User: The target is a cyclase from Actinomycetes.

Target sequence: MTTLITRHRVRDYEQWHNAFAGHQDNRRAHGATGHRIYRDGNDITVLTHFPDRRSVDEFLADPALANVVAVAGFVDPPVTVICDDADSQTY

Starting minibinder sequence: SNMTREELRALMRFLFKKFGRKLGLSPEEAEGIFEFEFSTFESRGFTDERIEDYVRRFYEEHLKN

The predicted pose of the binder on its target:
Amino acid sequence: MTTLITRHRVRDYEQWHNAFAGHQDNRRAHGATGHRIYRDGNDITVLTHFPDRRSVDEFLADPALANVVAVAGFVDPPVTVICDDADSQTY
Amino acid sequence: SNMTREELRALMRFLFKKFGRKLGLSPEEAEGIFEFEFSTFESRGFTDERIEDYVRRFYEEHLKN
């Protein structure tokens, strides 16, 4: 499993979240199985789970993503990291 | 592909500016979106051919009418 981690600062959480939520079908079309959102005020971190790195690259190269970026209200350029599963545990 | 990386960058920037105007964005906002998308492609190591394919698909999806 591959995780796309995106960190960005936004003007308004609800504005960003509406844009993000409206893009769910496109994430699913590229094989995404879920996400986790963390926030520190308007500093947002999203973990999106994909089957592999190729699926992430195809998602990032989908022109439909530009619509989301255009309306999400980013203050700063997002930072993205792609990583693989290593370990997880629930306590 | 016969387009250089510099030519692809310029073309993509131009198309993003056109896209931004269609959506009512400022030139600065459109530039920011362009810079984010292009820097993502560079960090992922996309080839010139892959960027050219993206640019064609972007035009067809958002600007062709």

Every structure and outcome here is a computed prediction, not a laboratory measurement.

How does the binder mutation Arg44→Tyr rate?

Expert: Most likely neutral, by prediction. In binder helix 2, Arg44 forms a salt bridge with target Asp57 but sits near the target's positive Arg53. Tyrosine gives up both and hydrogen-bonds to the Asp57 backbone, while other contacts shift. Gains and losses may cancel, and the starting design remains the incumbent.

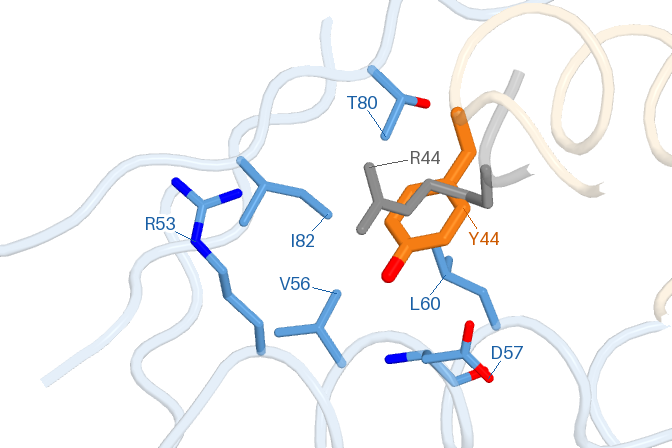
Arg44→Tyr, with the old side chain gray, the new one orange, and target residues including Arg53, Asp57 and Ile82 blue. Throughout, dashed lines are the polar contacts of just the one model drawn; some don't hold up in repeat predictions, and the text doesn't count them.

User: Phe41→Ile would impair recognition of the target. True?

Expert: True, predicted recognition is far worse. Phe41, in binder helix 2, rests against target Ala61, whereas isoleucine makes no lasting contact. Binder Arg44 also loses its salt bridge, suggesting that the ring helps seat its neighbors. Phe41 stays.

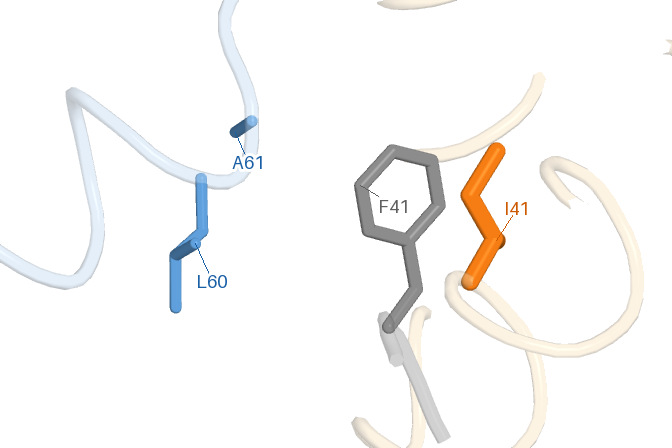
Phe41→Ile beside target Leu60 and Ala61.

User: Would one expect Glu61→Lys to bind less well than the incumbent?

Expert: No, comparable binding is expected. Glu61, in binder helix 3, touches target Pro63 and lies near the target's similarly charged Asp62. Lysine removes that pairing and adds contact with target Ala64, but this apparently is not enough, and it is not adopted.

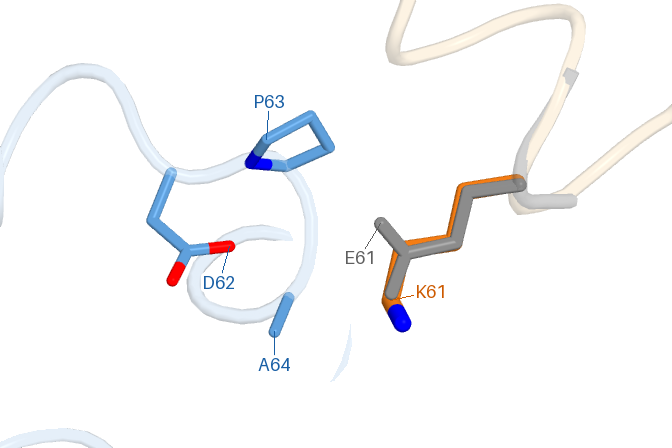
Glu61→Lys with target Asp62, Pro63 and Ala64.

User: Should I prioritize Arg50→Lys when choosing binders to make?

Expert: Yes, predicted binding rises. Arg50, in binder helix 3, only grazes target Asp57 and Glu58, while lysine forms a salt bridge with Glu58. Both side chains are positive, so the shorter one probably places its charge better. This candidate becomes the incumbent.

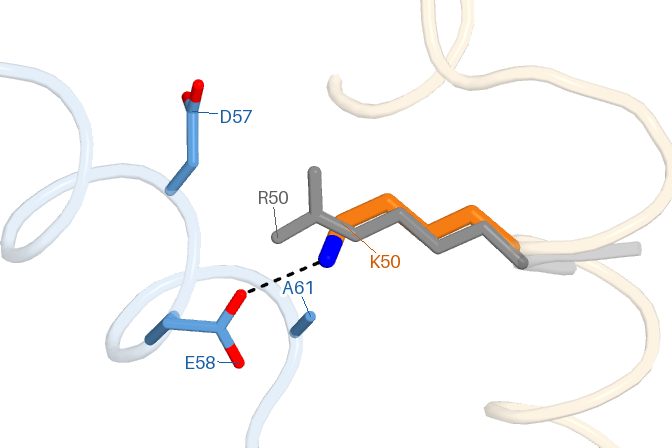
Arg50→Lys near target Asp57, Glu58 and Ala61.

User: I'm worried Phe46→His might wreck binding. Should I be?

Expert: Yes, binding is predicted to worsen greatly. From the loop between binder helices 2 and 3, Phe46 lies against target Asp57 and Ala61. With histidine, the binder cannot be placed reliably, so its contacts are unknown. A smaller, more polar ring may cover this patch poorly.

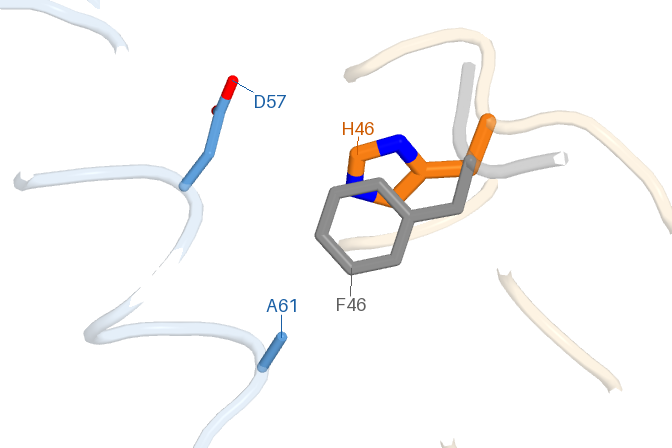
Phe46→His beside target Asp57 and Ala61.

User: Is Tyr54→Phe likely to strengthen binding?

Expert: No, it is predicted to be about neutral. Either ring, projecting from binder helix 3, meets target Ala61 and Pro63. The hydroxyl therefore seems dispensable, but removing it offers no advantage, and the incumbent keeps tyrosine.

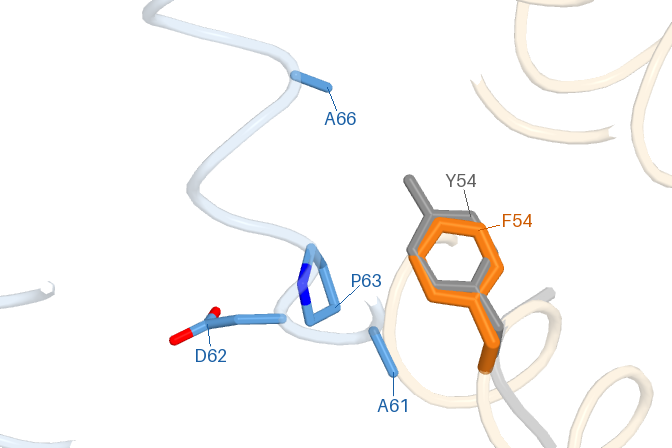
Tyr54→Phe with target Ala61, Asp62, Pro63 and Ala66.

User: Rate Phe41→Tyr as a change to binding.

Expert: Very harmful, according to the prediction. In the incumbent, Phe41 only brushes target Leu60 and Ala61. Tyrosine contacts Ala61 and hydrogen-bonds to the Leu60 backbone, which looks favorable, so the contacts do not explain the drop. The candidate is set aside.

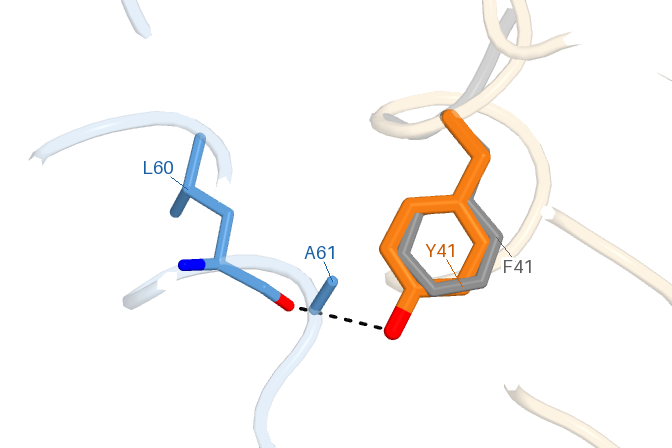
Phe41→Tyr next to target Leu60 and Ala61.

User: Ile33→Met would impair recognition. Is that true?

Expert: Not true; modelled recognition holds steady. Both side chains reach from binder helix 2 to target Val69 and Ala70. Elsewhere, binder Leu25 gains target Ala70 while binder Phe19 loses target Asn67. This nonpolar patch seems to accept either residue, and Ile33 stays.

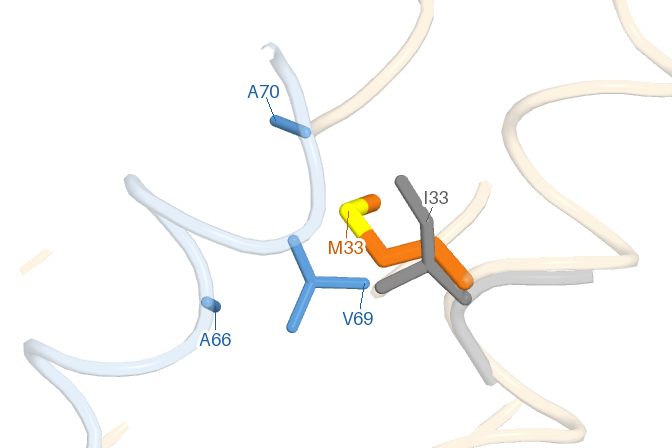
Ile33→Met with target Ala66, Val69 and Ala70.

User: Would one anticipate weaker binding from Tyr54→Ile than from the incumbent?

Expert: Yes, weaker binding is predicted. Isoleucine keeps tyrosine's contact with target Ala61 but loses target Pro63, and binder Phe46 parts from Ala61. Since phenylalanine is tolerated here, the likely need is an aromatic ring, whose flat face suits proline.

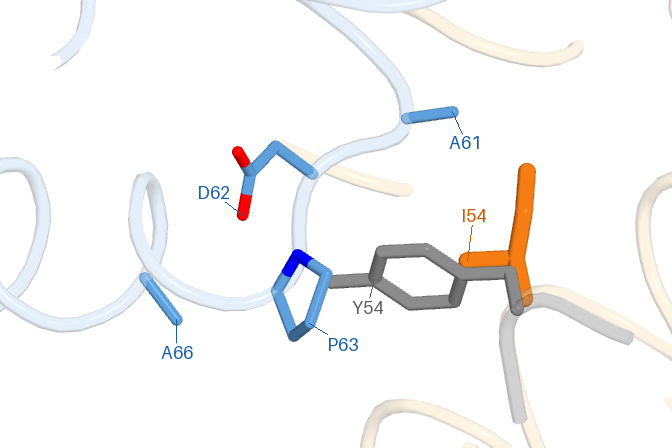
Tyr54→Ile near target Ala61, Asp62, Pro63 and Ala66.

User: With Lys50 in place, should I prioritize Arg44→Tyr?

Expert: There is no particular reason to; predicted binding is about unchanged. Tyrosine again trades the salt bridge with target Asp57 for a backbone hydrogen bond, keeping target Leu60 and Ile82 and adding Val56. Binder Lys50 now pairs with Asp57, perhaps compensating. The incumbent retains Arg44.

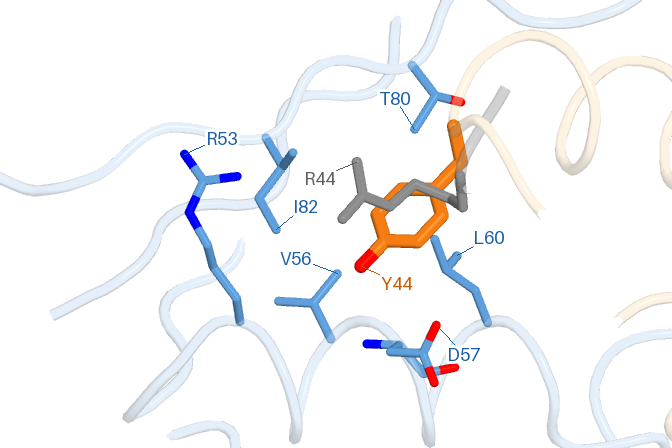
Arg44→Tyr among target Arg53, Val56, Asp57, Leu60 and Ile82.

User: Should I worry that Phe46→Ser might ruin binding?

Expert: Yes, predicted binding falls sharply. Where phenylalanine covers target Asp57 and Ala61, the serine candidate yields no trustworthy arrangement of the complex. Together with histidine, this suggests that the binder's loop needs a large nonpolar side chain.

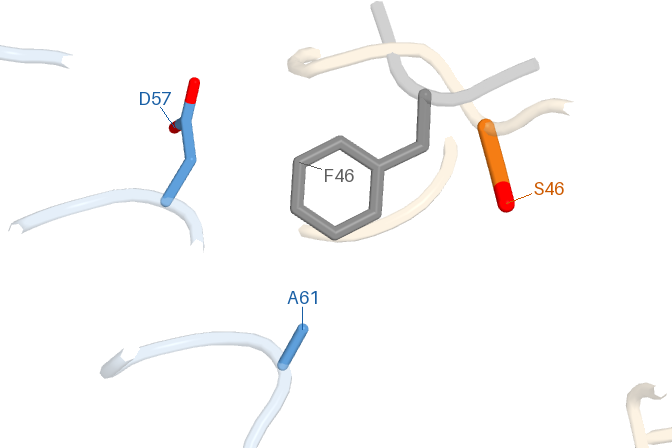
Phe46→Ser, laid onto the earlier design's pose, with target Asp57 and Ala61.

User: Is Arg44→Pro likely to tighten binding?

Expert: No, it is predicted to weaken it greatly. Arginine's salt bridge to target Asp57 and its contacts with target Leu60 and Ile82 vanish, with no stable replacement from proline. Binder Lys50 also ends up near the target's positive Arg54. Tyrosine is tolerated, so lost packing or distortion of helix 2 is a likelier cause than lost charge.

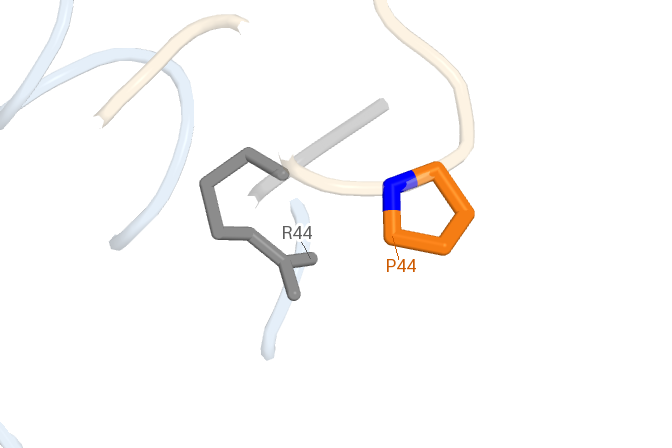
Arg44→Pro, with the old binder laid onto the new pose and no target residue close enough to draw.

User: How would you rate Glu61→Met?

Expert: Most likely beneficial, by prediction. Methionine keeps target Pro63, adds target Ala64 and removes the negative charge near target Asp62. Lysine does the same without benefit, so the gain may come from an uncharged, hydrophobic chain suiting proline and alanine. The incumbent now carries Lys50 and Met61.

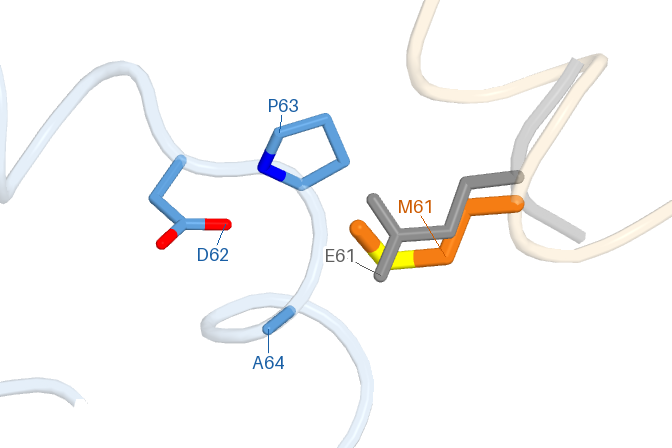
Glu61→Met beside target Asp62, Pro63 and Ala64.

User: True or false: Phe36→Trp would impair recognition.

Expert: False; predicted recognition stays level. Phe36, in binder helix 2, touches target Val69 and Pro78. Tryptophan keeps both, reaches target Leu65 and hydrogen-bonds to the Pro78 backbone. The added contacts bring no evident benefit, so phenylalanine remains.

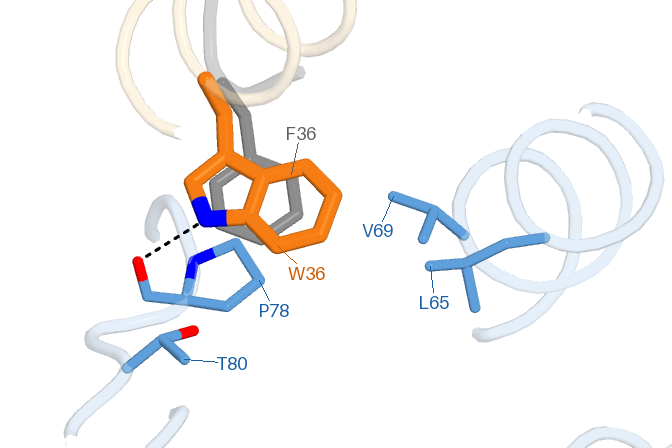
Phe36→Trp among target Leu65, Val69, Pro78 and Thr80.

User: Would one expect the Thr47→Ser candidate to bind less well than the incumbent?

Expert: No, similar binding is expected. Neither side chain engages the target consistently from this binder loop position, even though it adjoins Phe46. Threonine's extra methyl group seems to matter little, and the incumbent stands.

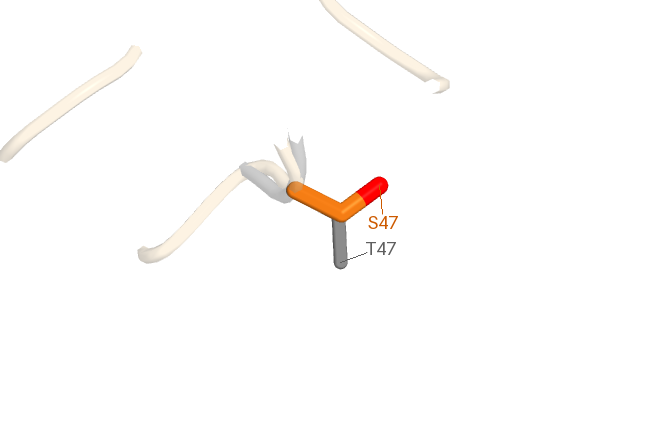
Thr47→Ser, with no target residue near enough to draw.

User: Does Phe46→Ile deserve priority among binders to make?

Expert: No, deprioritize it; predicted binding drops steeply. Isoleucine fails to hold the ring's contacts with target Asp57 and Ala61, and binder Lys50 loses its salt bridge to target Glu58. Hydrophobicity alone thus seems insufficient, and phenylalanine's reach and flat shape probably matter too.

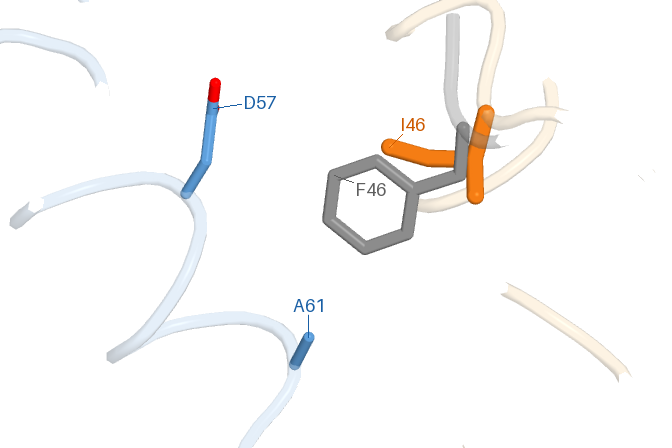
Phe46→Ile near target Asp57 and Ala61.

User: I'm concerned Asn65→Gln could wreck binding. Should I be?

Expert: No, it is predicted to leave binding alone. This is the binder's last residue, and neither amide side chain makes a persistent target contact, so the extra length presumably has nothing to act on. The incumbent keeps Asn65.

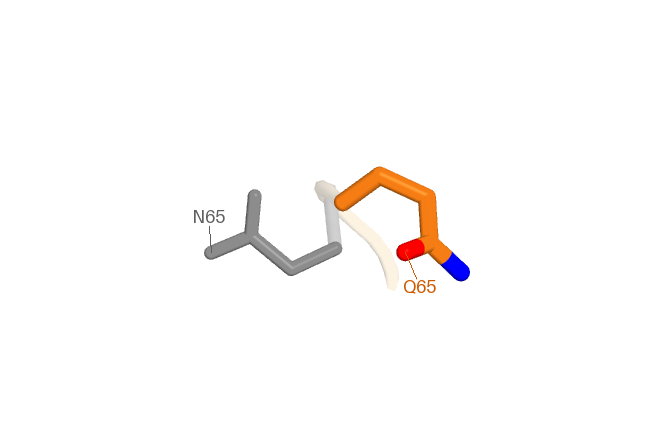
Asn65→Gln, with no target residue within drawing range.

User: Is His62→Thr likely to strengthen binding?

Expert: No, much weaker binding is predicted. His62, in binder helix 3, hydrogen-bonds to the backbone of target Pro63, while threonine has no lasting contact. Threonine can donate a hydrogen bond too, but is probably too short to reach. His62 stays.

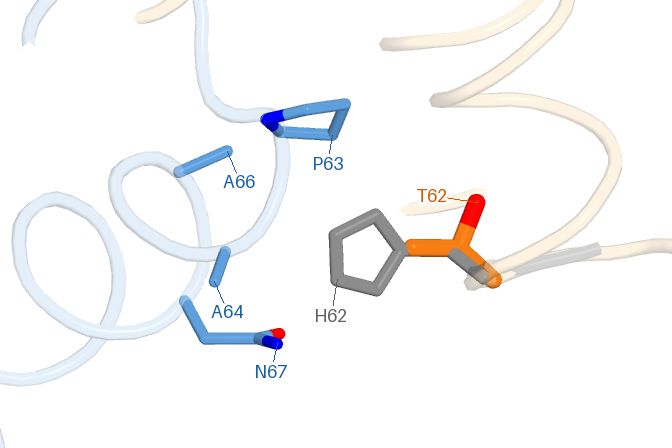
His62→Thr with target Pro63, Ala64, Ala66 and Asn67.

User: Rate Glu37→Phe for its effect on binding.

Expert: Beneficial, the prediction suggests. Glu37, in binder helix 2, only skims target Leu60, Leu65, Ala66 and Val69. Phenylalanine settles against Leu65, Ala66 and Val69, plausibly because this nonpolar surface suits a ring better than a carboxylate. Binder Phe36 also gains target Thr80, and binder Phe41 gains target Ala61. This candidate becomes the incumbent.

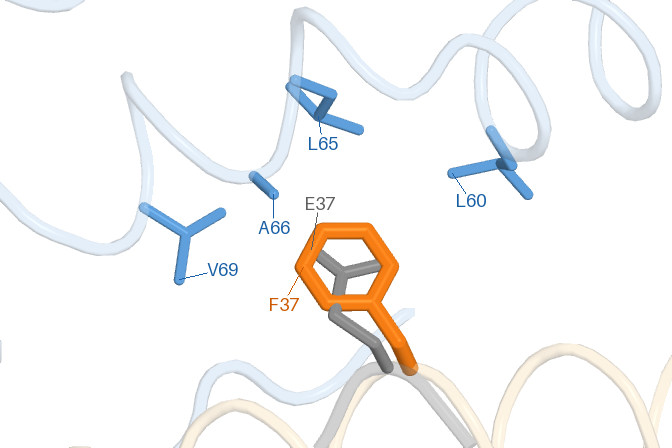
Glu37→Phe among target Leu60, Leu65, Ala66 and Val69.

User: Which design is best overall?

Expert: The one carrying Glu37→Phe + Arg50→Lys + Glu61→Met. It is predicted to bind far better than the starting design, and its interface is modelled with confidence.

Final sequence: SNMTREELRALMRFLFKKFGRKLGLSPEEAEGIFEFFFSTFESRGFTDEKIEDYVRRFYEMHLKN

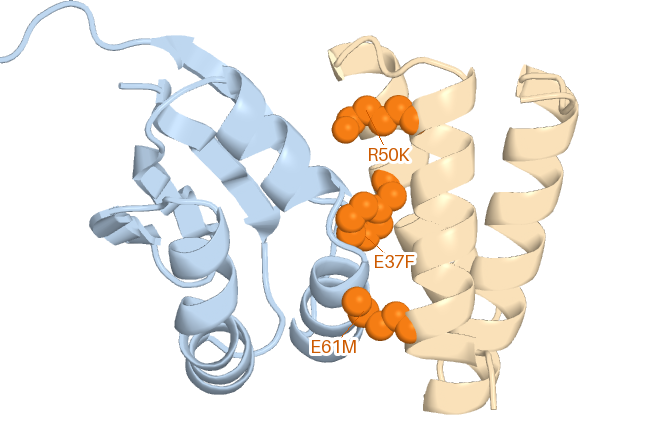
The whole final complex, with the target pale blue, the binder pale orange and the side chains that differ from the start as orange spheres.

User: What does this target want from a binder?

Expert: The predictions favor nonpolar cover for the target's stretch from Leu60 to Ala70. On the binder, that means phenylalanine at 37 against target Leu65, Ala66 and Val69, phenylalanines at 41 and 46 around target Ala61, an aromatic ring at 54 against target Pro63, and methionine at 61 over target Pro63 and Ala64. Binder position 33 accepts isoleucine or methionine, and 36 accepts phenylalanine or tryptophan.

They also favor well-placed polar groups: binder Lys50 paired with target Glu58, binder His62 reaching the target's Pro63 backbone, and arginine or tyrosine at binder position 44 engaging target Asp57. Other binder residues, including Phe19, Arg57 and Phe58, contact the target, but no candidate tests them.

On the binder, the predictions argue against histidine, serine or isoleucine at 46, isoleucine or even tyrosine at 41, isoleucine at 54, proline at 44 and threonine at 62. Where a binder glutamate faces the target's nonpolar surface, as at 37 and 61, they favor a hydrophobic side chain in its place.